# Recognizing an Acidic Strand and Helix: A Nanobody Against a HicB Family Protein

The target is a bacterial HicB family protein; proteins of this family are best known as the antitoxin halves of toxin–antitoxin pairs. The chain studied here may be one domain of the full protein.

Target sequence: MLEYKGYVGTVEPDEGAFIGRVVGLRDVITFEGETYREVEQAFRDSIDDYLAFCAERGEQPDRTFKGRIPLRLTPEVHRRAAARAEAEGLSLNQWIAKRIEAAVARP

The binder is a nanobody, a single antibody domain that usually recognizes its partner through three loops, CDR1, CDR2 and CDR3. Its residues are numbered sequentially along the chain.

Starting nanobody: EVQLVESGGGVVQPGGSLRLSCVASRIISYFSSMAWYRQTPGNQRDWLATIQTVVAANYADSVKGRFTVSRDNAKNTVYLQMNSLRPEDTALYYCRDSATRYWGQGTLVTVSS

Predicted structure:
């Protein structure tokens, strides 16, 4: 997985080259390269090109991750999380976000 | 479904030039890259060049400095300018929409004396 300026891209081999796509956008952004290192650079260049294009036209660029996800929990897990959040003085959403932050910060 | 039509192929002497065109029936997004490939008999297709939305382009080492890709989004057209052509550039040339991964039908380029 590739990351650049808050965008995430995936890369796969295809037809003797590498092809990539930015994930999670309404706009379709793709890029290609002969080697994986070249496709990494193409990813960065595609994002810069996209952002410059949006800025030039006065348009808001679409974003890969907006920090909103649908979440479905079992009733038991939901009750336990809500109780833990209340005990810590947090909303359920804040408590969940704090747990996820700790989990993704782990090396 | 996108249809891609390549044109501009033909017979040219070594050292000559050709410009290929690829017209798309529609564009799904201005930000989808368009790519050129070529194929010789019995071999896999070789990637040659990719053009992004505005200025970003990259090239396979075998054609760097000789081939230039460009696009005209108003015409849904991508171009491949081929200079200093060599007999080993003889191939069927395809364009490809990277978003849909659809291929054109190809246009034949023959470089011979």

The site combines two surfaces. One is a strand region running through the target's T30, F31, E32 and G33, with E12, D14 and I19 nearby. The other is helical, with D45, S46 and D49 beside the aromatic residues Y50 and F53. Acidic side chains are plentiful on both. In the starting pose, CDR1 and CDR2 span the strand and the helix, while CDR3 reaches toward the strands.

Structures and outcomes alike are computed: each effect comes from comparing a structure prediction model's interface scores, not from a measurement. Each mutant below is judged against the running best, and an edit is carried forward only if it improves on it.

## S98→L

Binder residue S98 sits in CDR3, where it packs against the target's T30 and hydrogen-bonds to E32. The edit replaces this small polar side chain with a larger, greasy one. With S98→L, the binder likely ranks below the running best, so serine stays. The model settles on no trustworthy placement for the mutant, and its new contacts cannot be read. A plausible reason is that leucine cannot hydrogen-bond to E32 through its side chain.

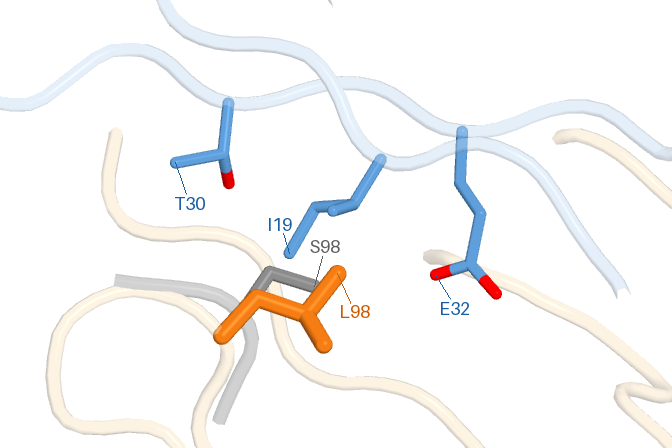
Close-up of S98→L, with the old side chain gray, the new one orange and target residues I19, T30 and E32 blue. Only one of the repeated predictions is pictured each time, with dashes for its possible hydrogen bonds; the discussion ignores those that don't recur across predictions.

## S33→V

S33, in CDR1, is a polar anchor on the target strand. Its backbone hydrogen-bonds to T30, and its side chain hydrogen-bonds to T30 and E32. Valine is similar in bulk but nonpolar. Introduced into the running best, S33→V produces a predicted loss in binding to the target, and the edit is dropped. The mutant's pose is too uncertain to interpret. The likely cost is the side chain's hydrogen bonding, which valine cannot supply.

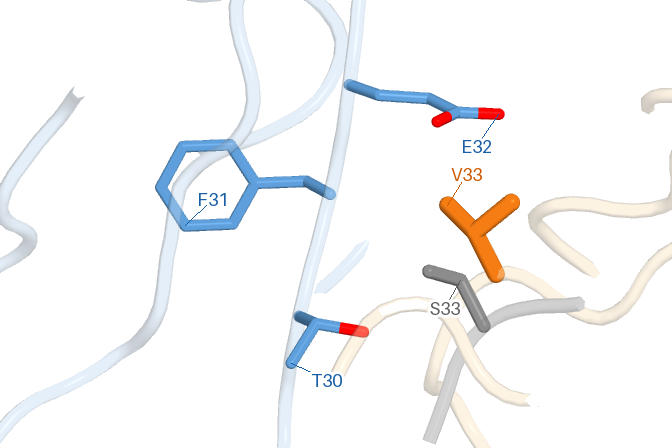
Close-up of S33→V beside target residues T30, F31 and E32.

## S98→W

The same CDR3 serine, still touching the target's T30 and E32, is now exchanged for tryptophan, the largest side chain. In the S98→W variant, predicted recognition of the target is far poorer than in the running best, which remains unchanged. No dependable new contacts emerge. Size is the simplest suspect: a bulky aromatic ring has to fit where a very small side chain sat.

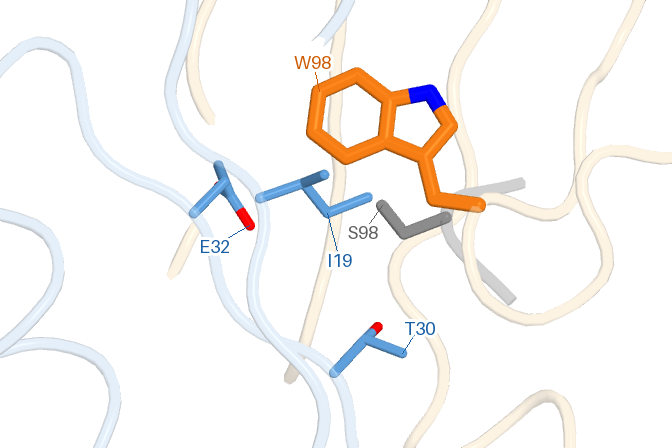
Close-up of S98→W beside target residues I19, T30 and E32.

## R96→I

R96, also in CDR3, forms a salt bridge with the target's D14. Isoleucine keeps some bulk but carries no charge. The model suggests that R96→I leaves affinity for the target far lower than before, and arginine is retained. The mutant's own interface is not confidently placed, but the loss fits the removal of a positive charge facing an acidic residue.

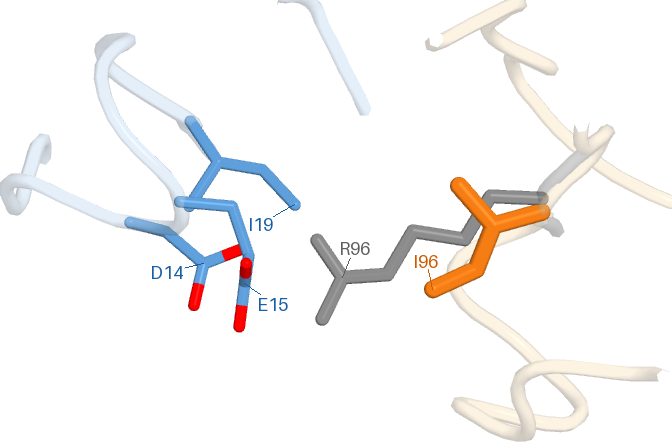
Close-up of R96→I, with the variant laid onto the earlier design's pose, beside target residues D14, E15 and I19.

## V54→G

V54 lies in CDR2, over the target's helix. Its backbone hydrogen-bonds to D49, and its side chain packs against D49 and F53. Glycine removes that side chain entirely. Once V54→G is introduced, the binder becomes a much weaker binder by prediction, and the edit is not kept. The model offers no reliable pose. Glycine has nothing to pack against F53 and also makes the loop more flexible; either could contribute.

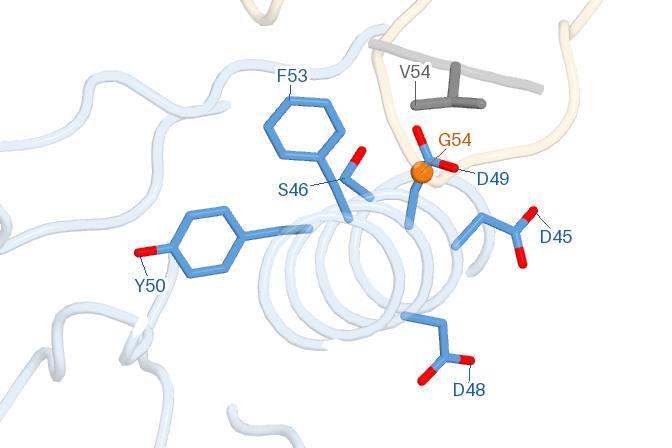
Close-up of V54→G, with the variant laid onto the earlier design's pose, beside target residues D45, S46, D48, D49, Y50 and F53.

## T53→I

Next door in CDR2, T53 contributes a backbone hydrogen bond to the target's D49, while its side chain has no notable contact. The edit brings in a larger, hydrophobic side chain. With T53→I, the binder likely ranks above the running best, and I53 is carried forward. The backbone bond to D49 survives, and the new side chain packs on the target's F53. Nearby, Q52 now packs on D49, and the backbones of V55 and A56 hydrogen-bond to it. The gain probably owes something to hydrophobic contact with the aromatic ring.

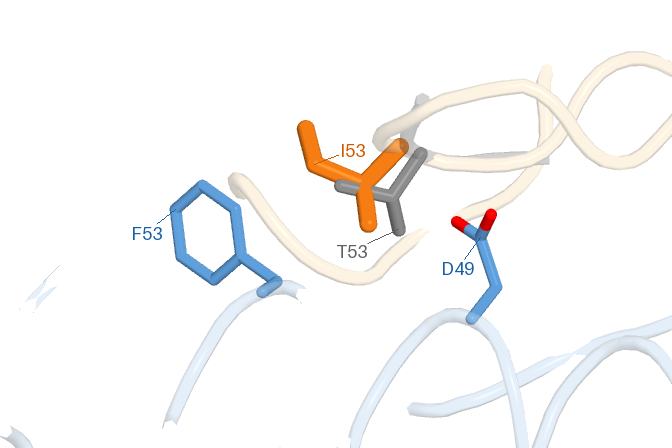
Close-up of T53→I beside target residues D49 and F53.

## T50→P

T50, at the start of CDR2, packs on the target's E32 and hydrogen-bonds to it. Proline has no side-chain hydrogen-bonding group and a more rigid backbone. Introduced into the running best, T50→P produces a predicted loss in binding, so threonine remains. P50 keeps only marginal contact with E32. CDR1 shifts as well: the binder's F31 gains a backbone hydrogen bond with the target's T30 but leaves D27, S32 loses its backbone bond with V28, and S33 packs on F31 and E32 of the target while giving up its side-chain bond to T30. The lost polar contact with E32 is the likeliest cause.

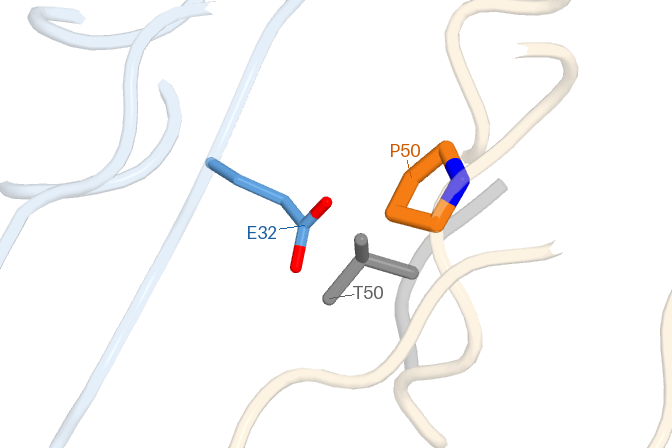
Close-up of T50→P beside target residue E32.

## T50→K

The same threonine, bonded to the target's E32, is now replaced by lysine, which is long and positively charged. In the T50→K variant, predicted recognition of the target is far poorer than in the running best, and the edit is discarded. Charge alone would suggest attraction to E32, so the contacts do not explain this result, and the mutant's pose is too doubtful to help. Lysine's greater length may be hard to accommodate here.

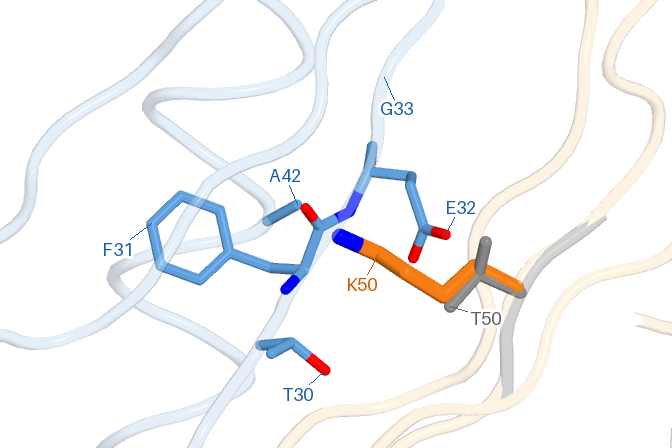
Close-up of T50→K, with the variant laid onto the earlier design's pose, beside target residues T30, F31, E32, G33 and A42.

## S98→M

Position 98 in CDR3 returns, with serine still packing on the target's T30 and hydrogen-bonding to E32. Methionine is long, flexible and largely nonpolar. The model suggests that S98→M leaves affinity for the target lower than before, and serine holds its place. Here the new contacts are visible: M98 packs on I19, T30 and E32. I53 also gains contact with the target's Y50, and A99 with V28. Against this, Q52 loses its packing on D49, and A56 loses both its packing on D45 and its backbone bond to D49. Added hydrophobic contact apparently does not repay the lost polar ones.

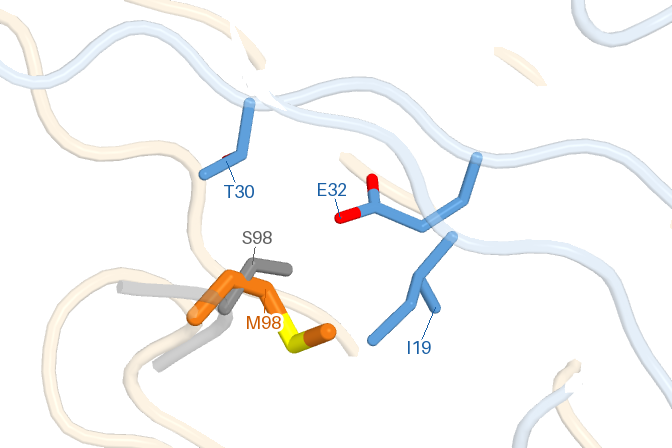
Close-up of S98→M beside target residues I19, T30 and E32.

## A35→L

A35, at the end of CDR1, makes only slight contact with the target's E32. Leucine is considerably larger. Once A35→L is introduced, the binder becomes, by prediction, a much weaker binder, and alanine is kept. The mutant's contacts cannot be trusted. Since the alanine contributes so little directly, the harm may come from the extra bulk disturbing its surroundings.

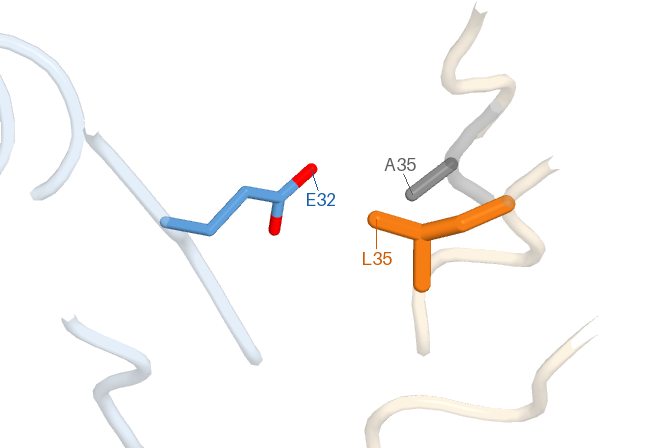
Close-up of A35→L beside target residue E32.

## N58→E

N58, in CDR2, uses its side chain to hydrogen-bond to the backbone of the target's E32. Glutamate is slightly longer and negatively charged. With N58→E, the binder likely ranks far below the running best, and asparagine stays. There is no dependable pose to compare. Repulsion is a reasonable explanation, because the edit adds a negative charge to a neighborhood that already holds E32 and E38 on the target.

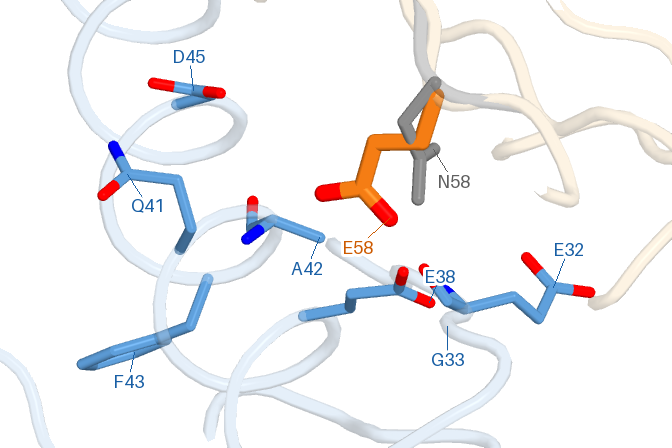
Close-up of N58→E, with the variant laid onto the earlier design's pose, beside target residues E32, G33, E38, Q41, A42, F43 and D45.

## S98→W, revisited

Tryptophan is placed at position 98 once more, this time in a binder that carries I53. Serine's contacts with the target's T30 and E32 are the same as before. Introduced into the running best, S98→W produces a large predicted loss in binding, and the running best stands. Again the new ring has no reliable placement. The change at position 53 does not make room for it, which is consistent with a size limit at position 98 itself.

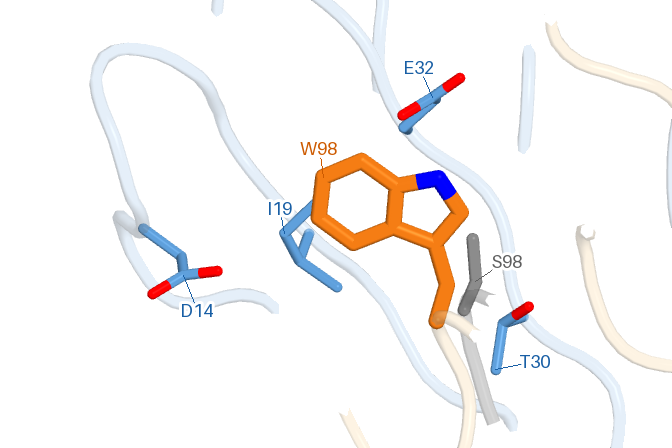
Close-up of S98→W beside target residues D14, I19, T30 and E32.

## V54→T

V54 bonds through its backbone to the target's D49 and packs on D49 and F53. Threonine has nearly the same shape but adds a hydroxyl group. In the V54→T variant, predicted recognition of the target is about equal to that of the running best, so valine is kept. T54 preserves the earlier contacts and adds a side-chain hydrogen bond to D49. Meanwhile Q52 no longer packs on D49, and A56 loses its packing on D45 and its backbone bond to D49. The gain and the losses may roughly cancel.

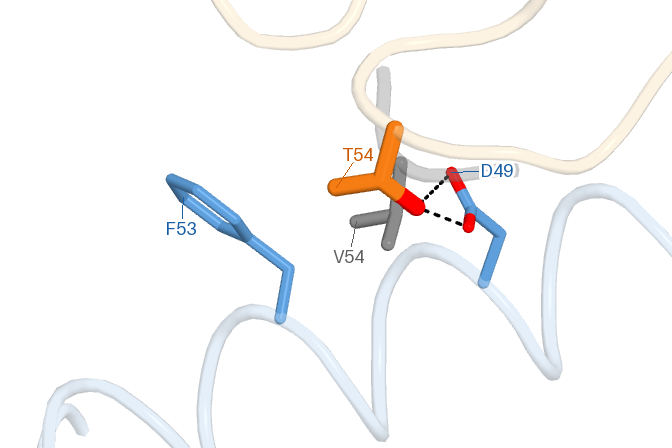
Close-up of V54→T beside target residues D49 and F53.

## F31→Y

The binder's F31, in CDR1, packs on the target's D27, Y50 and F53. Tyrosine keeps the aromatic ring and adds a hydroxyl. The model suggests that F31→Y leaves affinity for the target higher than before, and Y31 joins I53 in the running best. Its packing partners are unchanged, so they do not account for the gain. The added hydroxyl, which can form polar interactions, is the natural candidate.

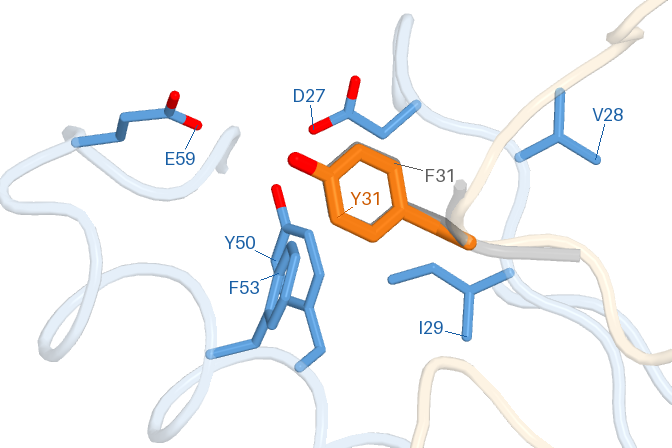
Close-up of F31→Y beside target residues D27, V28, I29, Y50, F53 and E59.

## V54→A

In the current pose, V54 packs on the target's F53. Alanine trims the side chain to a single methyl group. Once V54→A is introduced, the binder becomes a tighter binder by prediction, and A54 is carried forward. It still packs on F53, and its backbone now hydrogen-bonds to D49. The smaller side chain may let the loop sit more favorably against the helix.

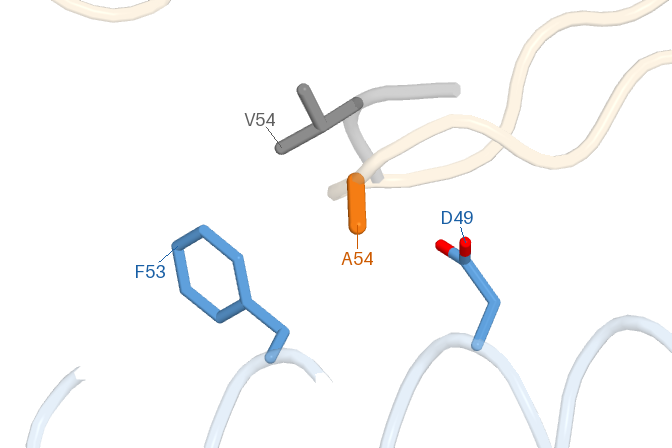
Close-up of V54→A beside target residues D49 and F53.

## S98→L, revisited

Leucine is tried again at position 98, now alongside Y31, I53 and A54. Serine still packs on the target's T30 and hydrogen-bonds to E32. With S98→L, the binder likely ranks far below the running best, and serine remains. No trustworthy new contacts appear. As before, the loss fits the replacement of a small polar group by a larger one that cannot hydrogen-bond.

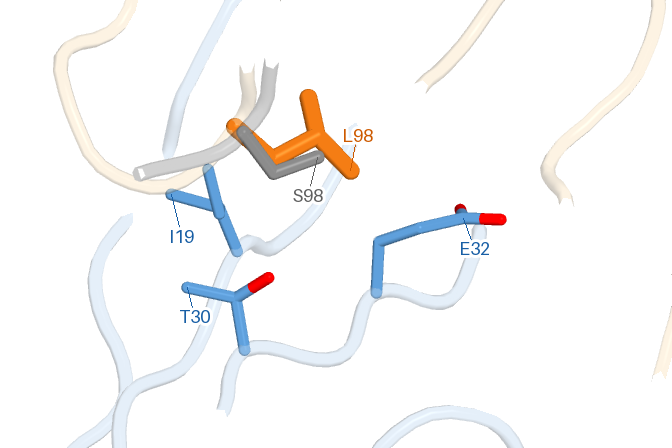
Close-up of S98→L beside target residues I19, T30 and E32.

## The final design

The overall best carries three edits, F31→Y, T53→I and V54→A, and is predicted to bind far better than the starting nanobody. Confidence in its modelled interface is moderate. In that model, Y31 also hydrogen-bonds to the target's E59, a contact phenylalanine's side chain could not make.

Final nanobody: EVQLVESGGGVVQPGGSLRLSCVASRIISYYSSMAWYRQTPGNQRDWLATIQIAVAANYADSVKGRFTVSRDNAKNTVYLQMNSLRPEDTALYYCRDSATRYWGQGTLVTVSS

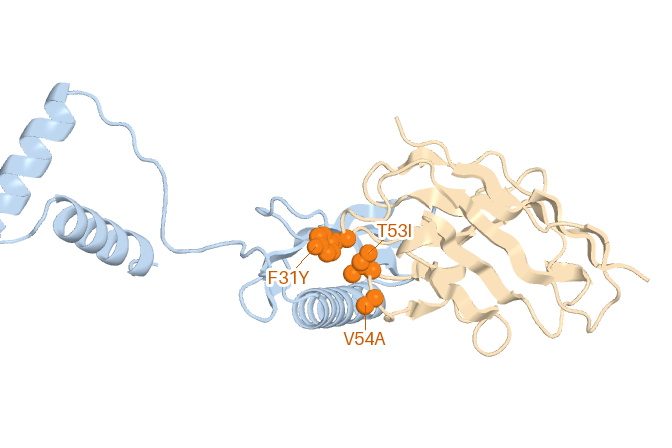
The whole final complex, with the target pale blue, the binder pale orange and the side chains that differ from the start shown as orange spheres.

## What this target wants from a binder

The predictions favor a binder that treats the two surfaces differently. Over the helix, they favor an aromatic residue with a hydroxyl at position 31 and a hydrophobic side chain at 53, both reaching the target's F53. Position 54 wants a small side chain, but not none: alanine is preferred to valine, threonine is about equal to valine, and glycine is much worse. Backbone hydrogen bonds from this stretch of CDR2 to D49 are worth preserving.

Along the strand, small polar residues are favored. S33, T50 and S98 all hydrogen-bond to the target's E32, and every replacement tried at these positions is predicted to weaken binding. At 98, leucine, methionine and tryptophan all fail, so extra hydrophobic surface is no substitute there. N58 should stay neutral, and A35 small.

Positive charge helps where it meets an acidic partner, as R96 does with D14. R101 forms similar salt bridges with E12 and D14, though no edit tests it. Lysine's failure at 50 warns against adding positive charge just anywhere, and glutamate's at 58 against adding negative charge beside the target's acidic residues.